User: How does this antibody Fv sit on its target, a DUF3221 domain-containing protein from Alkalibacillus?

Target: MKKVIVFMIITVPLSGCGQSNQNVEDVQKVHEGTIVDKRERHDGTLQFLLVSNVEEEEIQDKSEEELISLAQDEDGAYYSVNDEKFDELSIGQKVEVIWNGNQEESNPPQRMADMIETISNP

Starting design: VH: EVQLQQPGPVLVKPGASVRMSCKASGYTFTSGVMNWVKQSHGKSLEWIGIIRPSRGTTKYNQKFKGKATLTVDTSSSTAYMELNSLTSEDSAVYYCTRTEYSEPGFTESMYWGQGTSVTVSS VL: DVVLTQTPLSLPVNIGDQASISCKSTKSSEDDYGDNYLDWYLQKPGQSPQLLIYLASKRYSGVPDRFSGSGSGTDFTLKISRVEAEDLGVYYCFQYWETSTFGSGTKLEIK

The predicted pose of the binder on its target:
């Protein structure tokens, strides 16, 4: 069952003079995948690892290192969320994530989830 | 509007314990994490540890394991730190500081209490 | 253990000068991730520390654009393009990947 996600493209005029670290323009992007892992970083950031085009059977009995490797090969990314959303999410769940195009350029990249829509539960 | 209220200066004897509070207001206490920081005489800062109020889970700087104990009381929106077996080296200002990861784009909310000055005097 | 070494320890300036503060970390067991998790704080006299820069280069909300951060890996720099009286105090770098560690501090003061 496909959900229609409405893209909200927000074009923001340049408000900061060229010394700003902020993005000039925010856009909405969509990432569909399976939640393969959940973690809490040392600094308390709560994250889930989302990987495209993997089945639940492909993630069973894998170590964190193996799941990170899978994400590097299969369009994976970490998504930061608040406590309430983190508790609602489950490994094996298929979701669509809306994010704003800002990411850390690690591999897998790290992003913040603006919205999360459940496609299926494990 | 976010406030972290800490008690004023305390004077304690060597060998005693002290428990200090950090009363939070202006946000959902169970969202995000609370850090504790020591500022020794002069200007050095040291991270003591972190607690997640929603779960009560903690992580400590190895230097402070056995010295500091972090707890929360979610009914009163208050974080606590207890220091045991006090010596003159524990004389310092102690801050609580809040981090929240509820906003998109990796931006954290960062707020500091005013600090509690602890003096250990024979 | 990670150590963050700031230079200089004291930086006397005149109002309107440029200022540059260095923060160098010892190599941790971390890979690329830890190299970008660095904040800069300012502690003004008699106040709690306040965040200026996060993720090495991003200005916190409300921080003037005269503050800029740069660097990656083990070497990071905070620059102030034109120092104002309200910028005086002690600056700290802070790394928060697998360990949480403050730098030694740099006191920005008037000549």
């Amino acid at each position: 069952m496909k959900k229609v996600i409405v893209f909200m493209i927000i074009t923001v005029p340049l408000s900061g003079c060229g010394q700003s670290n902020q993005n000039v323009e925010d856009v909405q992007k969509v990432h569909e995948g399976t939640i393969v892992d959940k973690r809490e970083r040392h600094d308390g950031t709560l994250q889930f690892l989302l990987v495209s085009n993997v089945e639940e059977e492909e993630i069973q009995d894998k170590s964190e290192e193996e799941l990170i490797s899978l994400a590097q090969d299969e369009d994976g990314a970490y998504y930061s969320v608040n406590d309430e959303k983190f508790d609602e999410l489950s490994i094996g769940q298929k979701v669509e994530v809306i994010w704003n195009g800002n990411q850390e350029e690690s591999n897998p990249p790290q992003r913040m989830a603006d919205m999360i829509e459940t496609i299926s539960n494990p | 509007e976010v406030q972290l209220q800490q008690p004023g200066p305390v004077l304690v004897k060597p060998g005693a314990s002290v428990r200090m509070s950090c009363k939070a207001s202006g946000y959902t206490f169970t969202s995000g994490v609370m850090n504790w920081v020591k500022q020794s005489h002069g200007k050095s800062l040291e991270w003591i540890g972190i607690i997640r109020p929603s779960r009560g889970t903690t992580k400590y700087n190895q230097k402070f394991k056995g010295k500091a104990t972090l707890t929360v009381d979610t009914s009163s929106s208050t974080a606590y730190m207890e220091l045991n077996s006090l010596t003159s080296e524990d004389s310092a200002v102690y801050y609580c500081t809040r981090t929240e990861y509820s906003e998109p784009g990796f931006t954290e909310s960062m707020y500091w209490g005013q600090g509690t000055s602890v003096t250990v005097s024979s | 253990d990670v150590v963050l070494t700031q230079t200089p320890l004291s930086l006397p300036v005149n109002i309107g000068d440029q200022a540059s503060i260095s923060c160098k970390s010892t190599k941790s067991s971390e890979d690329d991730y830890g190299d970008n998790y660095l904040d800069w704080y300012l502690q003004k006299p008699g106040q709690s520390p306040q965040l200026l820069i996060y993720l090495a280069s991003k200005r916190y909300s409300g921080v003037p654009d005269r503050f800029s951060g740069s660097g990656s890996g083990t070497d990071f720099t905070l620059k102030i393009s034109r120092v104002e009286a309200e910028d005086l105090g002690v600056y700290y770098c802070f790394q928060y990947w697998e360990t949480s560690t403050f730098g030694s501090g740099t006191k920005l003061e008037i000549k």

Reply: All structures and binding effects here are computed, not measured. Numbering is sequential along each chain; HC and LC mark the antibody's heavy and light chains, and unlabelled residues are the target's.

In CDR-H2, HC R52 forms salt bridges with E40 and D83, hydrogen-bonds to the G44 backbone and rests against L46, while HC R55 pairs with D83 and D87. HC W47, HC K59 and LC S100 meet H42. In CDR-H3, HC Y101 touches T45 and HC P104 touches M112. LC Y37 hydrogen-bonds to R41 and Q110.

User: Is the HC S31N/LC Y33N/LC R59L variant a poorer binder than the start?

Reply: No, it is predicted to be better, and becomes the baseline. In CDR-H1, HC S31 only grazes D83, whereas asparagine settles against N82. In CDR-L1, LC N33 trades the tyrosine's S106 contact for a backbone hydrogen bond with N107, and nearby LC D35 bonds to S106. LC position 59 has no lasting contact either way. No single mutation can be credited.

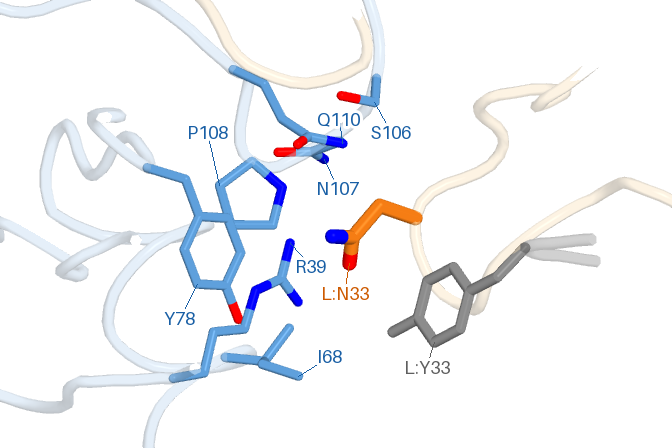
LC Y33N near S106 and N107, with the old side chain gray, the new one orange and target residues blue. The close-ups each come from a single predicted structure, whose polar contacts are dashed; the discussion ignores those that don't recur across predictions.

User: Is the LC L55I variant a stronger binder than the baseline?

Reply: Yes, it is modelled as stronger and is carried forward. This CDR-L2 leucine lies against E104, which isoleucine only brushes. HC E103 now contacts E104 and HC W47 regains a lost H42 contact, while LC N33 swaps its backbone bond for contact with S106. Branching closer to the backbone may let neighbouring loops settle better.

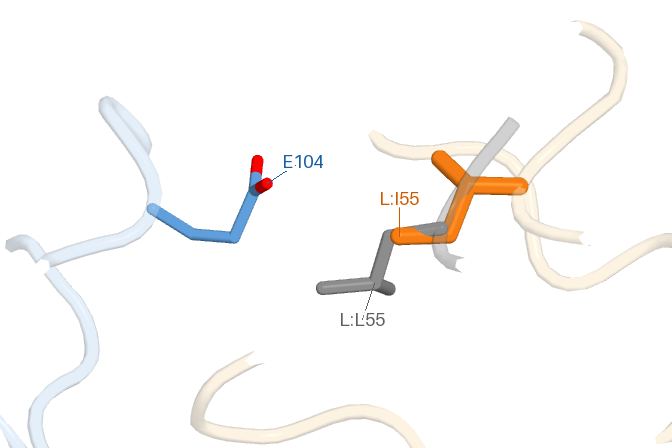
LC L55I beside target E104.

User: Does HC N31R disrupt association with the target?

Reply: No, predicted association is about the same, so the baseline stays. Arginine keeps the N82 contact and adds a salt bridge to E84. That gain may be offset as HC P104 loses Q110 and LC D35 loses S106.

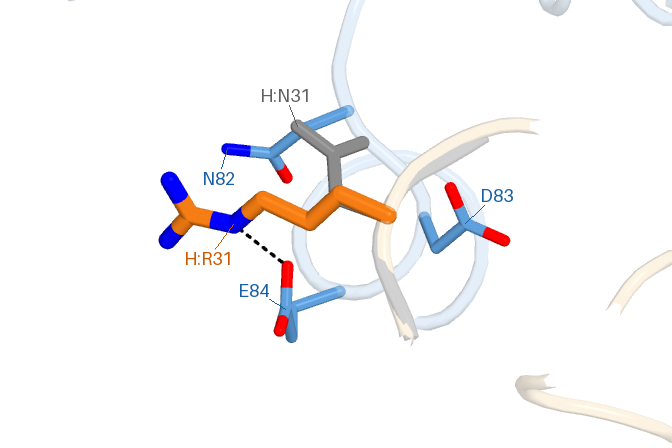
HC N31R with target N82, D83 and E84.

User: Does HC R52G make a poorer binder?

Reply: Yes, a much poorer one is predicted, with no reliable placement on the target. Glycine has no side chain to bridge E40 and D83 or reach G44 and L46, which suggests the arginine is an anchor.

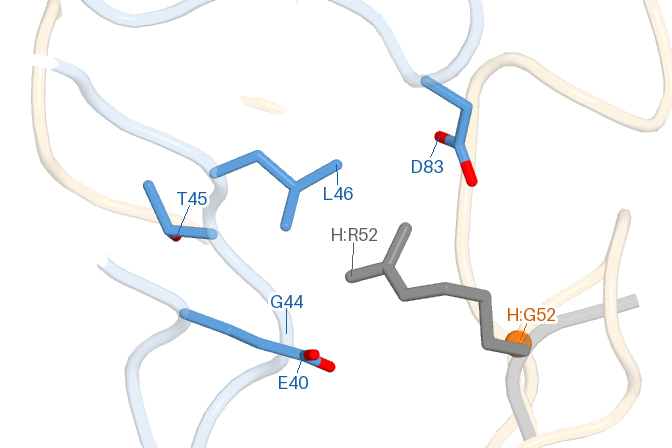
HC R52G overlaid on the baseline pose, near target E40, G44, L46 and D83.

User: Is HC V33N/HC R52Y stronger than the baseline?

Reply: No, it is expected to be far weaker, and its pose is uncertain. HC V33 only skims D43 and G44, so losing the arginine is the likelier cause. Tyrosine offers bulk but no positive charge for the two acids.

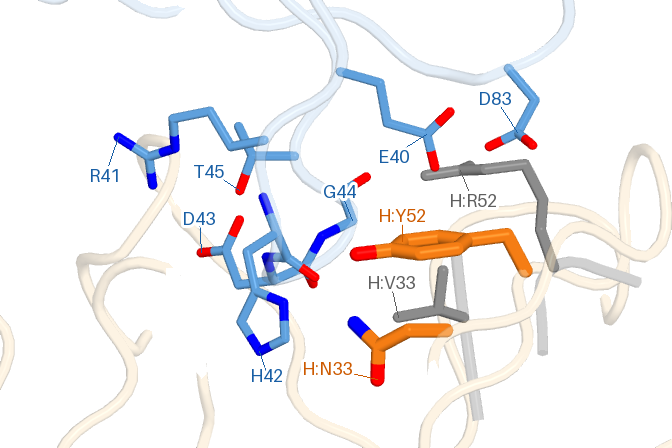
HC V33N/HC R52Y overlaid on the baseline pose, near target E40, D43, G44 and D83.

User: Does HC N31S/HC R52N/HC Y101I disrupt association?

Reply: Yes, severely in the prediction, leaving no trustworthy pose. The replaced residues include the charged anchor and a ring lying against T45, S80 and M112, plus the asparagine at target N82. Losing HC R52 could be enough, but this step does not separate the effects.

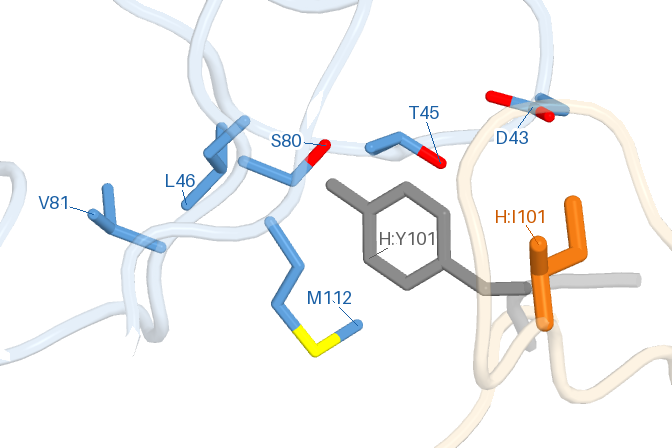
HC Y101I with target T45, S80 and M112.

User: Is HC F106W/LC I55Y/LC W97M a poorer binder?

Reply: Yes, computed binding is far poorer. HC W106 keeps the phenylalanine's E104 contact, adds a hydrogen bond there and reaches Q110 and M112. LC Y55 leaves E104 to bond with R41 and D43, and LC M97 meets H42 where tryptophan meets R41. However, the pose shifts, and HC R55 loses the salt bridge it makes to E40 in the baseline. The larger rings may fit only by displacing the antibody.

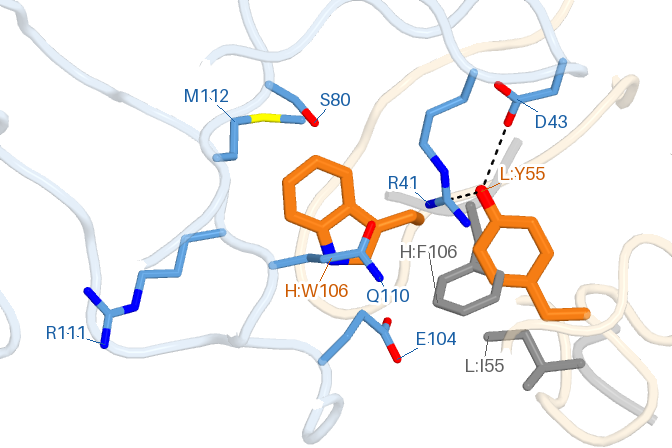
HC F106W/LC I55Y with target R41, D43, E104, Q110 and M112.

User: Does HC V33L/LC Y37F/LC T99Q bind more strongly?

Reply: No, it is predicted to be weaker. LC F37 touches R41 and D43 but lacks the hydroxyl that bonds to R41. HC L33 sits closer against G44, while LC Q99 gives up a faint H42 contact. HC Y101 gains hydrogen bonds, but these may not repay the loss of the R41 bond and the HC R55 bridge to E40.

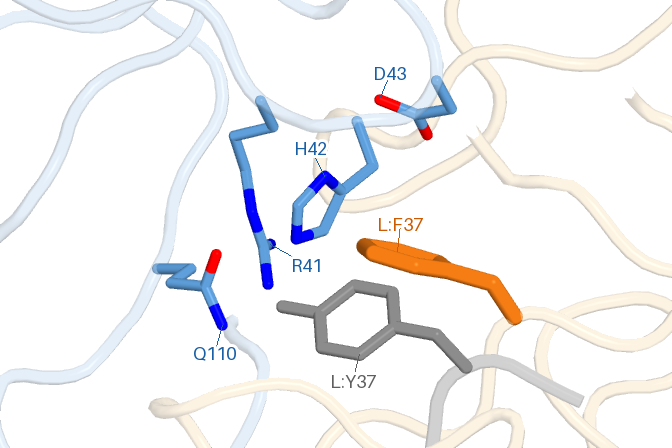
LC Y37F with target R41, H42, D43 and Q110.

User: Does LC N33L/LC T99Y interfere with association?

Reply: No, modelled association is essentially unaffected, and the baseline stands. Leucine contacts Y78, S106 and Q110 in place of asparagine's S106 and N107, while LC Y99 finds no steady partner. LC D31 and LC D32 gain salt bridges to target arginines, perhaps balanced by contacts lost elsewhere at H42, E104 and S106.

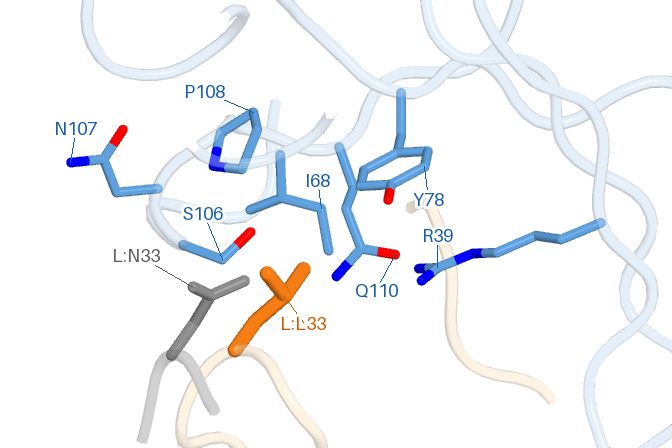
LC N33L with target Y78, S106, N107 and Q110.

User: Is the HC T30N variant a poorer binder?

Reply: No, it is predicted to be equivalent, and is not kept. Both small polar residues scarcely reach D83, so this swap probably matters little.

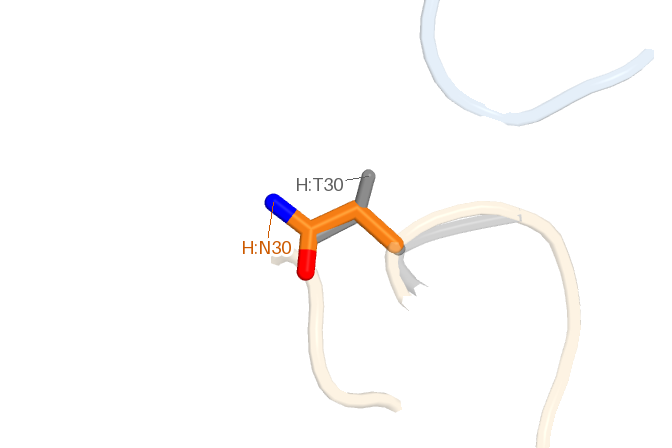
HC T30N, with no target residue near enough to draw.

User: Is HC T30H/HC T107R a stronger binder?

Reply: No, it is computed to be much weaker. Histidine reaches E84, but HC R107 loses the threonine's hydrogen bond to D43 and finds no replacement, and the pose moves. A long, charged side chain may not fit this part of CDR-H3, though the histidine could also contribute.

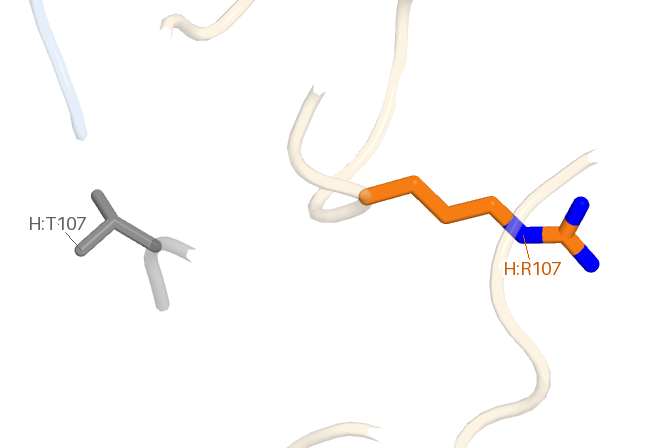
HC T107R, with the old binder overlaid on the new pose and no target residue close enough to show.

User: Does HC Y101F/LC N33D/LC T99E disrupt association?

Reply: Yes, predicted association suffers greatly. HC F101 keeps T45 and M112 but loses S80. LC D33 only grazes S106 and Q110, and LC E99 holds no contact. The missing hydroxyl may matter, as may adding two negative charges against an acidic target.

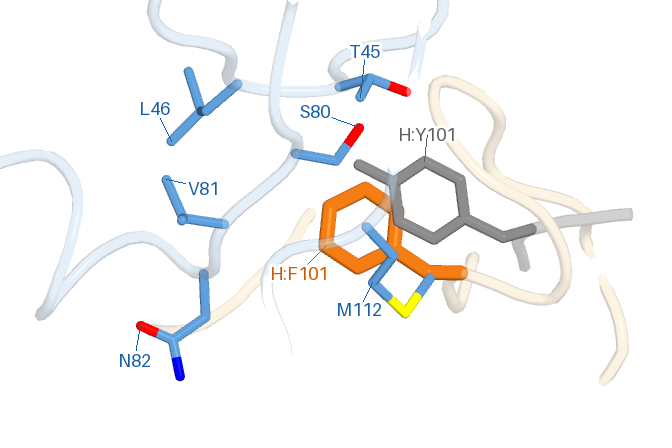
HC Y101F with target T45, S80, V81 and M112.

User: Is HC R55D/HC Y101F/LC Y96P a poorer binder?

Reply: Yes, it is expected to be far poorer, with no dependable pose. Aspartate puts a negative charge where HC R55 pairs with E40 and D87, so repulsion is plausible. The step also removes the HC Y101 hydroxyl and the LC Y96 ring lying on D43, so the cause is unresolved.

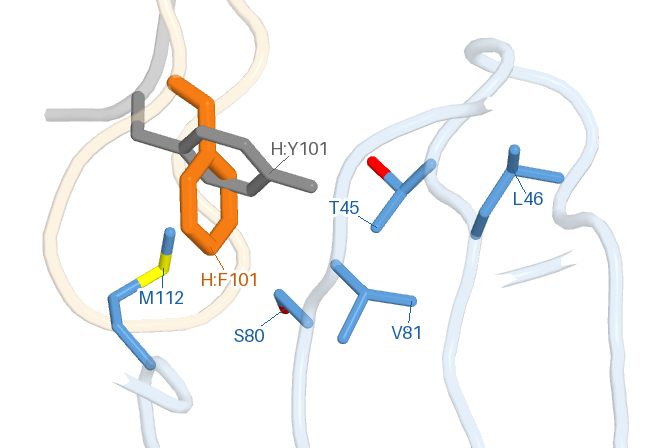
HC Y101F overlaid on the baseline pose, near target T45, S80 and M112.

User: Is HC P104V/LC N33Y stronger than the baseline?

Reply: Yes, it is predicted to be stronger and becomes the baseline. Proline lies against Q110, R111 and M112, whereas valine meets N102 and Q103. The restored LC Y33 touches I68 and shares a backbone hydrogen bond with N107. HC Y101 gains bonds to the L46 and V81 backbones, and HC E103 moves away from the like-charged E104. Removing proline's constraint may let CDR-H3 settle, but neither mutation is tested alone.

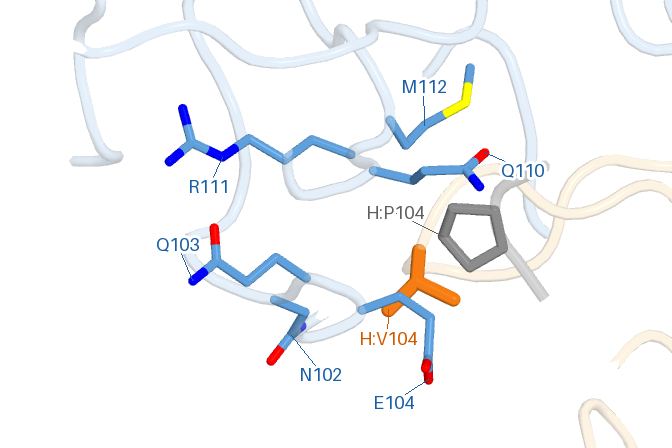
HC P104V with target N102, Q103, Q110, R111 and M112.

User: Does HC Y101R disrupt association?

Reply: Yes, modelled association is badly disrupted. Tyrosine nestles among T45, S80, V81 and M112 and bonds to the target backbone, while arginine manages only a bond from its own backbone to T45. The site seems to suit a ring tipped with a hydroxyl.

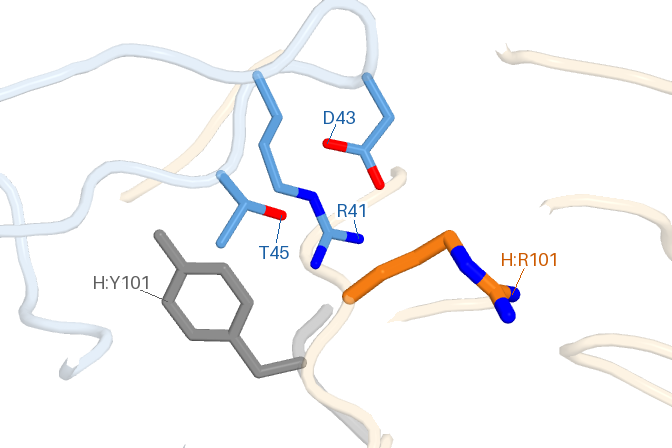
HC Y101R near target R41, D43 and T45, with the old binder overlaid on the new pose.

User: Which design comes out best?

Reply: The one carrying HC S31N/HC P104V/LC L55I/LC R59L, with LC position 33 back at tyrosine. It is predicted to bind far better than the start, through a confidently modelled interface.

Final design: VH: EVQLQQPGPVLVKPGASVRMSCKASGYTFTNGVMNWVKQSHGKSLEWIGIIRPSRGTTKYNQKFKGKATLTVDTSSSTAYMELNSLTSEDSAVYYCTRTEYSEVGFTESMYWGQGTSVTVSS VL: DVVLTQTPLSLPVNIGDQASISCKSTKSSEDDYGDNYLDWYLQKPGQSPQLLIYIASKLYSGVPDRFSGSGSGTDFTLKISRVEAEDLGVYYCFQYWETSTFGSGTKLEIK

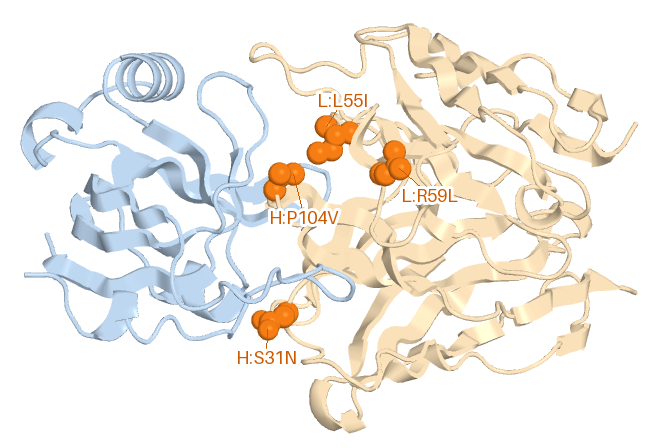
The final complex, with the target pale blue, the binder pale orange and side chains that differ from the start as orange spheres.

User: What does this target want from a binder?

Reply: The predictions favor arginines at HC 52 and, on less direct evidence, HC 55, facing the acidic E40, D83 and D87. They favor tyrosine at HC 101 for packing and backbone hydrogen bonds, and isoleucine at LC 55 beside E104. Combined mutations also point to valine at HC 104 together with tyrosine at LC 33, a hydroxyl-bearing ring at LC 37 for R41, and a small polar residue at HC 107.

They disfavor removing or reversing the CDR-H2 charges, replacing HC Y101, and adding bulk that shifts the pose, even when it brings new contacts.